# A nanobody against a plant GST C-terminal domain

The target is a Brassicaceae protein containing a glutathione S-transferase (GST) C-terminal domain. Its site is a largely nonpolar surface formed by several helices and the adjoining loops. All structures and binding effects described here are computed, and none has been measured.

Target sequence: MQWFPALRAAAITKSEDAKAKGMEEVEEGLLRLEEAFVALSKGKPFFGGEDIGLMDICFGSFLVLLKAREKLKGEKLLDESKTPSLCKWADEYLSDDTVKNVVPNVDKIAEFIGELEVKGQS

Starting nanobody: QVQLQESGGGLVQAGGSLRLSCAASAALDSSYWTGWYRQAPGKERAAAAAAHGGLQVFAADSVKGRFTISRDNAKNTVYLQMNSLKPEDTAVYYCAAHNPDEIPVLYWGQGTQVTVSS

Co-folded model of the target and the binder:
Amino acid sequence: MQWFPALRAAAITKSEDAKAKGMEEVEEGLLRLEEAFVALSKGKPFFGGEDIGLMDICFGSFLVLLKAREKLKGEKLLDESKTPSLCKWADEYLSDDTVKNVVPNVDKIAEFIGELEVKGQS
Amino acid sequence: QVQLQESGGGLVQAGGSLRLSCAASAALDSSYWTGWYRQAPGKERAAAAAAHGGLQVFAADSVKGRFTISRDNAKNTVYLQMNSLKPEDTAVYYCAAHNPDEIPVLYWGQGTQVTVSS
């Protein structure tokens, strides 16, 4: 899965060309993940089916950084027109009682990332 | 491709402890996510505990504080230490592994029965 490394690289680069290319890789990776989710979930809320499973925990750990970037940059990385099932999955995962205590706060992560980018520009 | 084989299941009295082992056919490098699922009679298979890089990152509320997942890289083996066992922990326990750098697929073991008597 290449979209998470591409997202991190795009967040820290100062080159607009490299950033744009990294974001294209993120989109392509999310489209492939959408296809896998549809095939694996078989209409249920999670990769694990009715309940959170190992793949949900794995991809959920990356989801927080993705959502923080969306908030910080005003970008739409999980776009309902392109990845509707992942969008629904993200809402189900982040609202699930079993993960609320282990999921970092998206707002605080966005603030932290924003502070790093300001320091890197100065 | 990784093959997983569980062992260590059996019959244990409530309040007792049991350690499950999961031998992997190939090295599970630091990118692997590993976990233990269980399927109780009449229920769906559900994740009980998960780890990444040898550190536990998830435990279901029903086992939190009682079950601990760990890994021995030298033996390519994942463990589930189960303490303070209850009759409701009776299930077939399955080892699972996922590498996010590969296609989205879970590797499964064949399962080991744990029965907790009252």

Residues are numbered sequentially along each chain, without an antibody numbering scheme. At the start, binder W33 in CDR1 rests on target L54, I57 and C58, and framework Y37 hydrogen-bonds to the backbone of target L54. In CDR2, F58 meets target I57. In CDR3, H98, P100 and L106 together cover target L54, M55, C58 and F59. Each candidate adds swaps to the baseline, the best design so far.

## CDR3 and the central helix

Swapping in D101N, I103L and P104Y is expected to strengthen the complex. Binder N101 meets target Q2, and L103, unlike the detached isoleucine, settles against target R32, L33, A36 and F59. Binder Y104 exchanges proline's contact with target M1 for L40 and hydrogen-bonds to the A36 backbone. Greater nonpolar burial probably helps, though no single swap can be credited. All three carry forward.

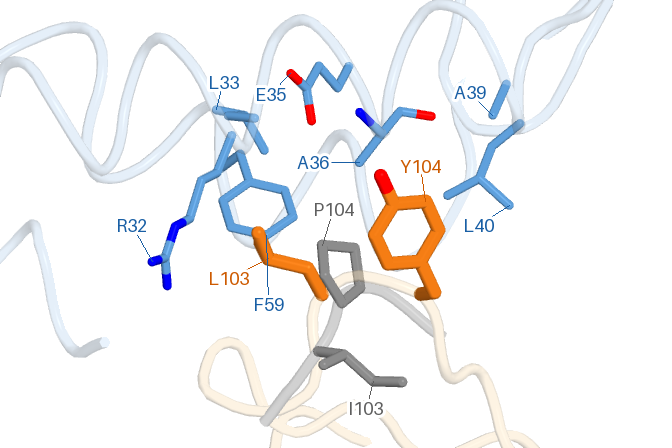
P104Y and I103L beside target R32, L33, A36, L40 and F59, with old side chains gray, new ones orange and target residues blue. The close-ups each come from a single predicted structure, whose polar contacts are dashed; some don't hold up in repeat predictions, and the text doesn't count them.

Predicted affinity following W33T, H98F, P100V and Y104V turns out far lower. Binder T33 lacks tryptophan's reach to target I57 and S61, and V104 only grazes target A36 and L40. Binder F98 and V100 keep their partners, which points toward the shortened side chains at 33 and 104.

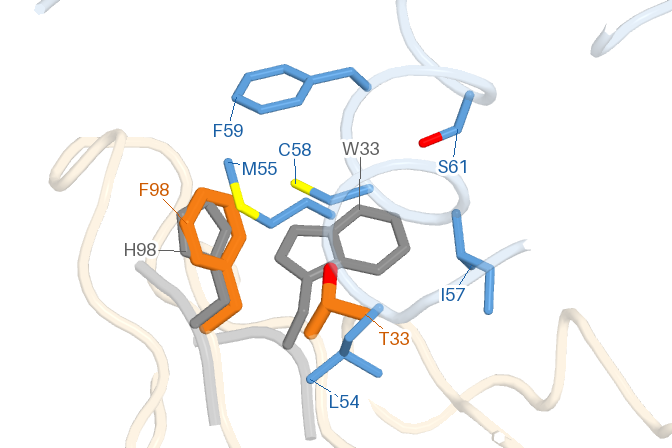
H98F and W33T beside target L54, M55, I57 and C58.

W33G, G35R, L103F and Y104Q, when placed in the baseline, shift modelled binding very unfavorably. No reliable pose emerges. Stripping away the tryptophan while placing a charge near target L54 is a plausible cause.

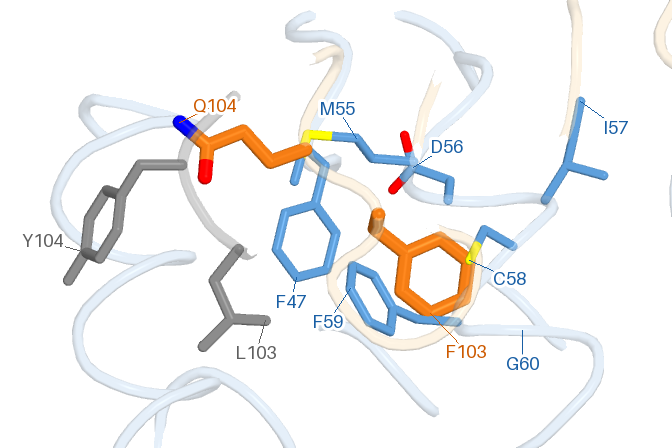
L103F and Y104Q laid onto the earlier pose, with target M55, C58 and F59.

V105E is expected to strengthen the complex. Neither valine nor glutamate holds a lasting contact with the target, so the contacts do not explain the gain. E105 joins the baseline.

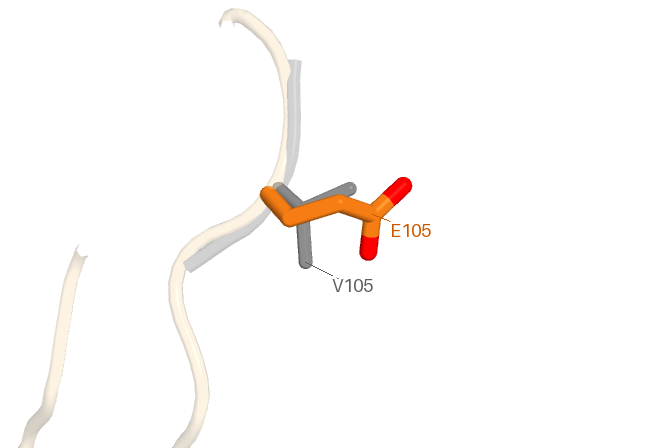
V105E, with no target residue near enough to draw.

Computed affinity following W33F, T34M, L103D and L106I is lower. Binder F33 loses target S61, M34 stays marginal, and I106 moves from target L54 to M55. Binder D103 gives up leucine's contacts with target R32, A36 and F59. Gains elsewhere, including a backbone hydrogen bond to target M1, apparently fail to compensate.

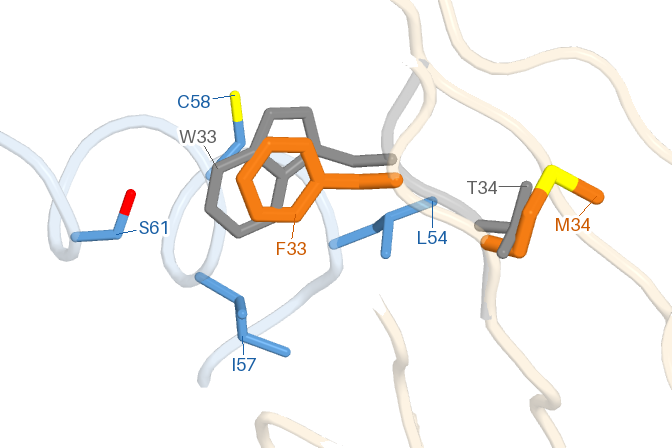
W33F and T34M beside target L54, I57, C58 and S61.

L103Y, placed alone in the baseline, shifts predicted binding unfavorably. Tyrosine keeps target R32 and F59 and adds M1 and L33, but loses A36. Its polar-tipped ring may fit this surface less comfortably than leucine, despite its wider reach.

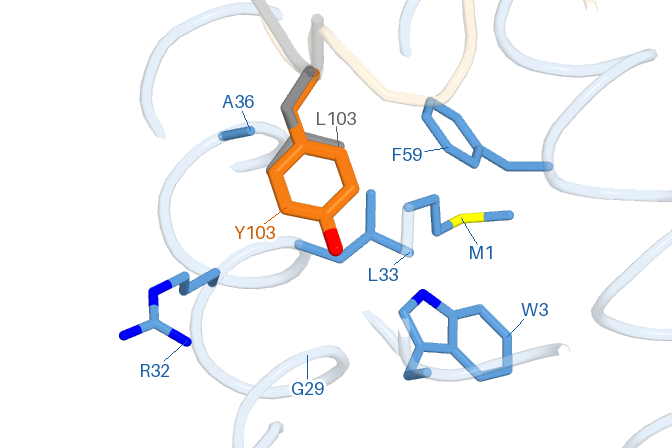
L103Y beside target M1, R32, L33, A36 and F59.

The candidate with W33F, N101G, Y104L and L106E is expected to weaken the complex greatly. Binder F33 again misses target S61, G101 only skims target M1, and L104 retains target A36 and L40. Binder E106 leaves target L54 for M55, where nonpolar surroundings probably suit a carboxylate poorly.

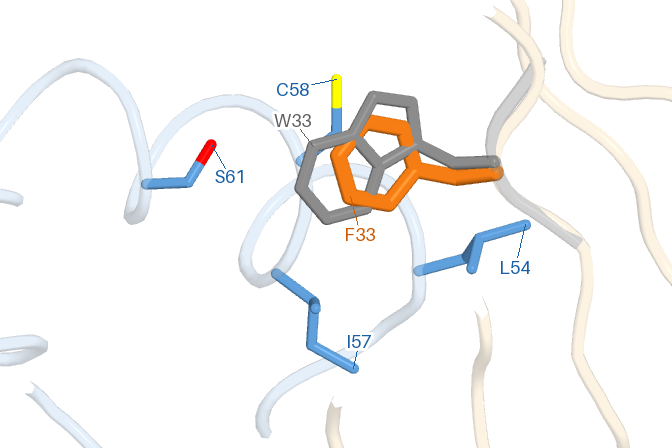
W33F beside target L54, I57, C58 and S61.

Predicted affinity following N101V turns out lower. A glancing contact with target Q2 becomes one with M1, and binder F58 loses target T98. This lightly engaged position may prefer a polar side chain, but the contacts offer little explanation.

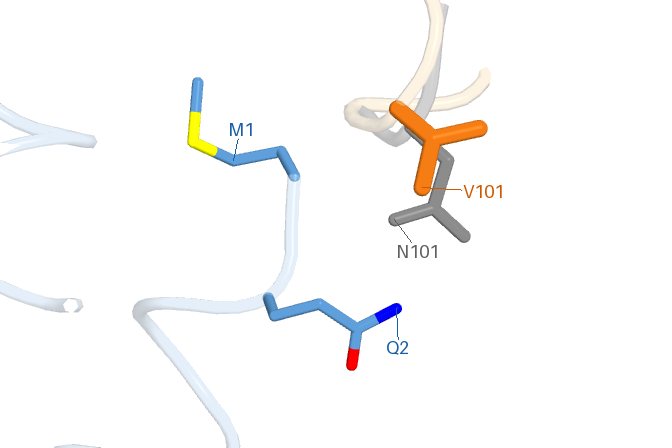
N101V beside target M1 and Q2.

H98F, P100L and L106E shift the baseline's computed binding very unfavorably. The original residues cover target L54, M55, C58 and F59, whereas this candidate cannot be placed with confidence. Extra bulk and charge over that patch may both contribute.

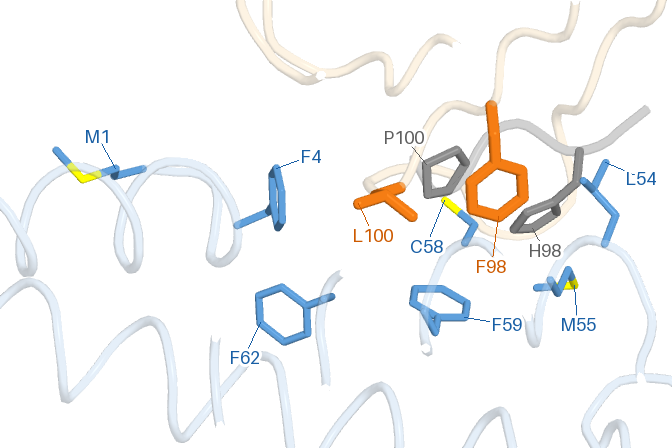
P100L and H98F beside target M55, C58, F59 and F62.

## CDR2 and its neighboring loops

Together, W33M, G35R, F58R and Y104L are expected to weaken the complex severely. No dependable pose is found. The swaps remove aromatic rings, including the one against target I57 and T98, and introduce arginines that may be hard to bury.

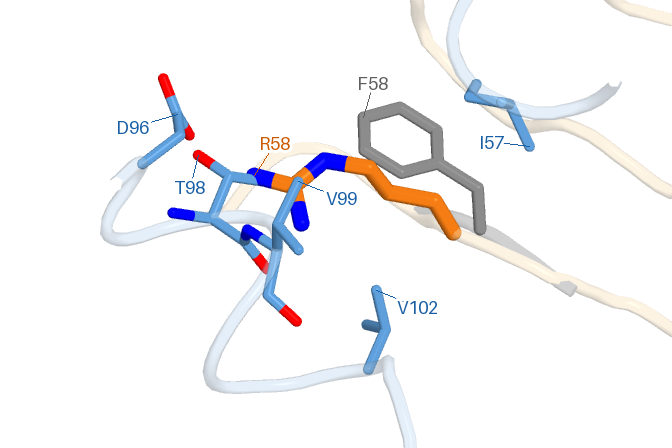
F58R laid onto the earlier pose, with target I57, D96, T98 and V99.

Modelled affinity following T34N, V57A, F58W and P100Q turns out higher. Binder W58 keeps target I57 and T98, extends to I52 and hydrogen-bonds to T98. Binder Q100 trades target C58 and F59 for F62 and a backbone-to-backbone hydrogen bond with M1. Binder N34 and A57 remain peripheral, while L103 loses target A36 and F59. The new contacts seem to outweigh the losses, although no swap is isolated. All four enter the baseline.

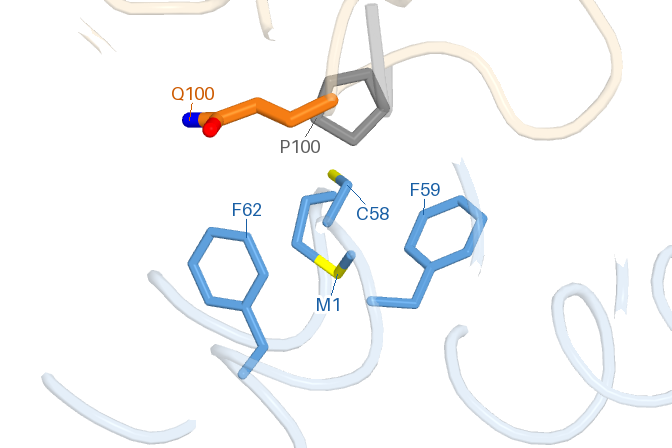
P100Q beside target M1, C58, F59 and F62.

A59P, H98N and Y104M, when placed in this baseline, shift predicted binding very unfavorably. The pose becomes uncertain. Asparagine may fail to fill histidine's place against target L54, M55 and C58, proline may distort CDR2, and methionine removes the ring beside target A36 and L40.

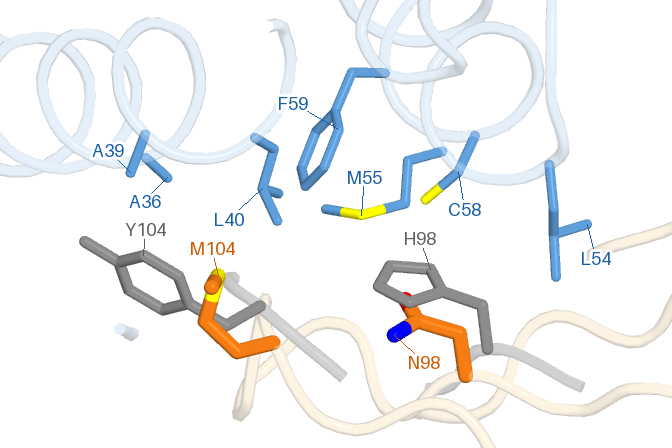
Y104M and H98N beside target A36, L40, M55 and C58.

## The center and flanks of the site

G35Y alone is expected to weaken the complex greatly. Glycine lies just within reach of target L54, and tyrosine leaves no trustworthy pose. Both candidates with arginine here behave likewise, suggesting there is no room for a large side chain.

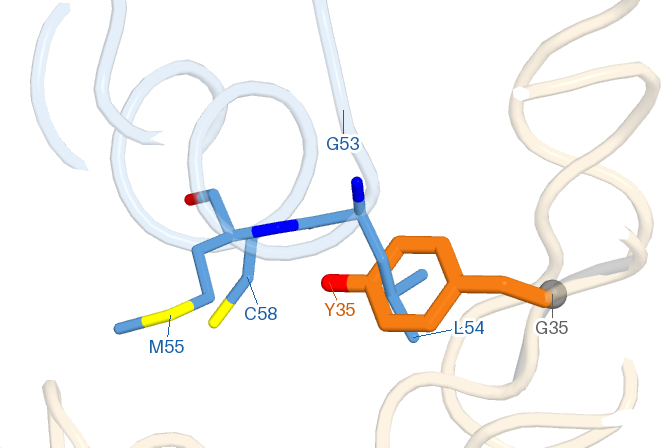
G35Y laid onto the earlier pose, with target G53, L54, M55 and C58.

Predicted affinity following Y104L is lower. Leucine still meets target A36 and L40, and binder L103 even recovers target L33, A36 and F59. The partners alone do not explain the loss, though tyrosine's broad ring may cover this helix better.

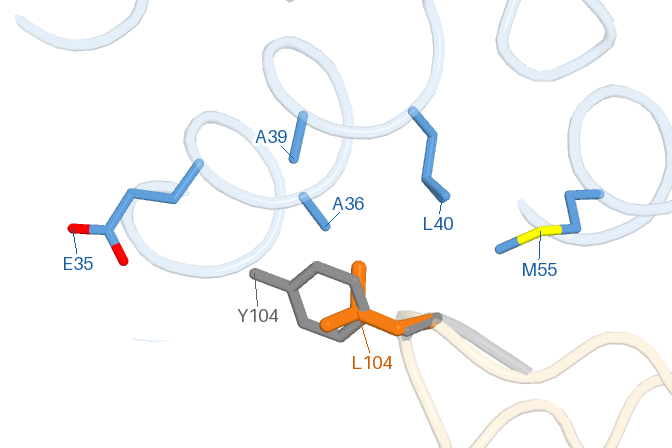
Y104L beside target A36, A39 and L40.

W33F, Q100F, L103P and Y104L move the baseline's computed binding sharply downward. Binder F33 loses target S61, F100 regains target C58 but lacks the bond to M1, and P103 leaves target R32 for M1. These changes probably compound the cost of Y104L.

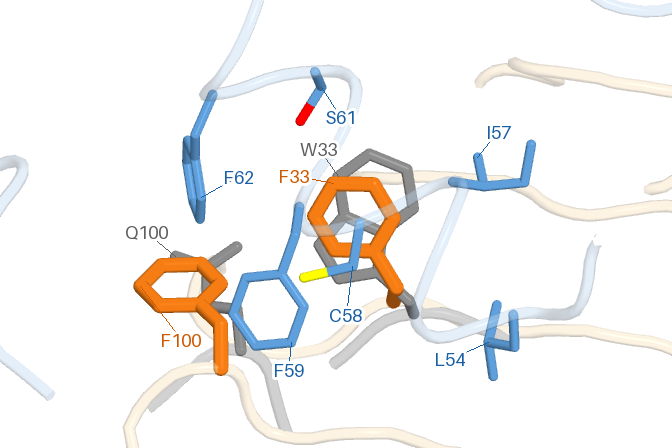
W33F and Q100F beside target L54, C58, S61 and F62.

The combination of W33F, G54D, W58Y and Y104L is expected to weaken the complex considerably. Binder F33 falls short of target S61, Y58 lacks the hydrogen bond to target T98, and binder Q100 loses target F62. Binder position 54 makes no stable contact before or after. Smaller side chains at 33 and 104 are again plausible causes.

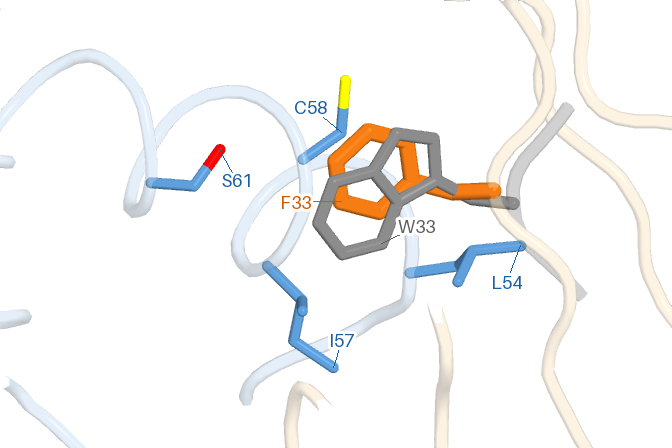
W33F with target L54, I57, C58 and S61.

Modelled affinity following G35L, H98M and L103Y turns out far lower. No credible pose remains to inspect. Crowding near target L54 would fit the other swaps at binder position 35, though the CDR3 changes may add to the loss.

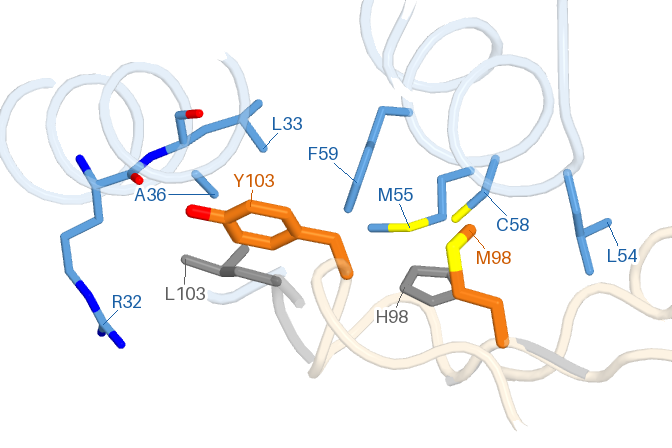
L103Y and H98M laid onto the earlier pose, with target R32, L54, M55 and F59.

N101W, L103D and Y104R, placed in the baseline, shift predicted binding unfavorably. Unlike the loosely engaged asparagine, binder W101 lies against target Q2, P5 and F62 and forms a backbone hydrogen bond with M1. However, binder D103 moves from target R32 to A36, and R104 merely brushes target L40 and M55. Losing tyrosine's packing and adding charges may outweigh the new contacts.

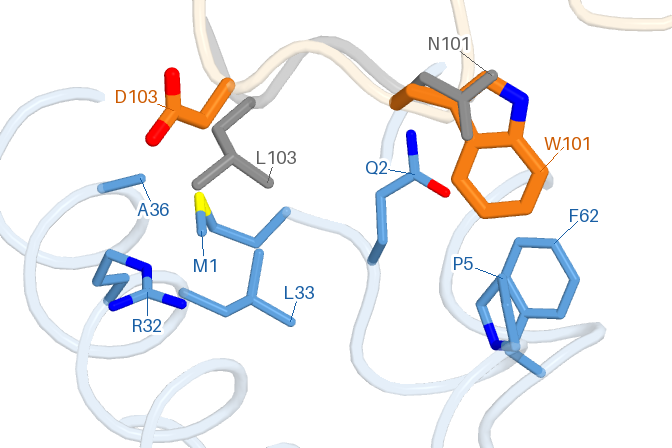
L103D and N101W beside target M1, Q2, R32, A36 and F62.

W58Y is expected to leave the complex about as stable as before. Tyrosine preserves the packing against target I52, I57 and T98. The hydrogen bond to target T98 disappears, but binder D61 supplies another, and L103 regains target F59. Either ring seems adequate, and the baseline keeps W58.

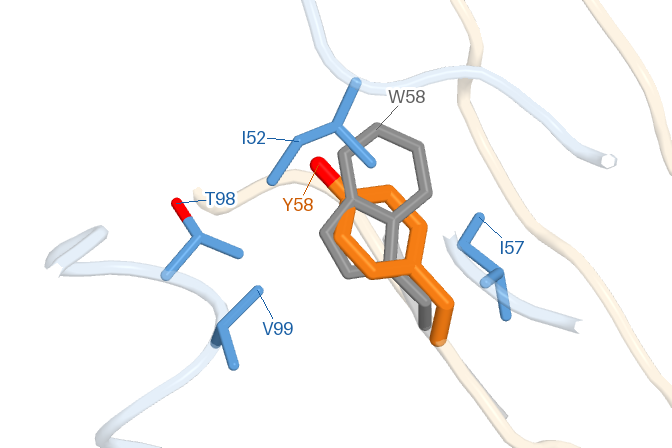
W58Y beside target I52, I57, T98 and V99.

## The interface as a whole

The best design carries T34N, V57A, F58W, P100Q, D101N, I103L, P104Y and V105E. It is predicted to bind far better than the starting nanobody, with a confidently modelled interface.

Final sequence: QVQLQESGGGLVQAGGSLRLSCAASAALDSSYWNGWYRQAPGKERAAAAAAHGGLQAWAADSVKGRFTISRDNAKNTVYLQMNSLKPEDTAVYYCAAHNQNELYELYWGQGTQVTVSS

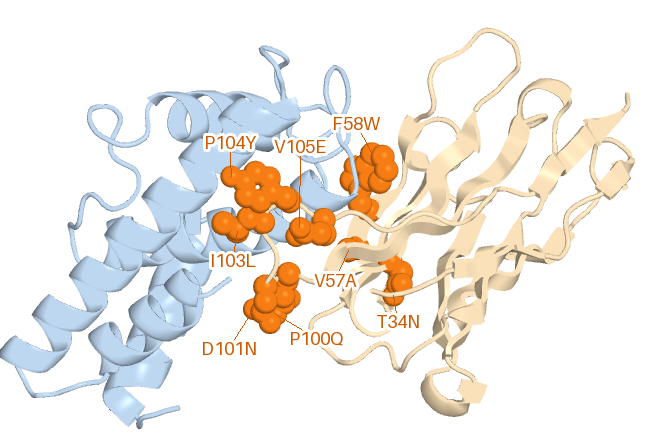
The final complex, with the target pale blue, the binder pale orange and side chains that differ from the start as orange spheres.

The predictions favor a binder that surrounds target L54, M55, I57 and C58 with aromatic and nonpolar surface, supplied here by binder W33, Y37, A50, H98 and L106, with glycine leaving room at 35. Support for W33, H98 and L106 comes only from combined swaps, and Y37 and A50 are untested.

On the flanks, they favor tyrosine at binder 104 against target A36 and L40, leucine at 103 beside target R32, and tryptophan or tyrosine at 58 against target I52, I57 and T98. Binder Q100 reaches target M1 and F62, while N101 and E105 each fare better than valine despite little or no contact. The predictions disfavor bulk at binder 35 and smaller side chains at 104 and, less certainly, shrinking W33 or placing charges at 103, 104 and 106.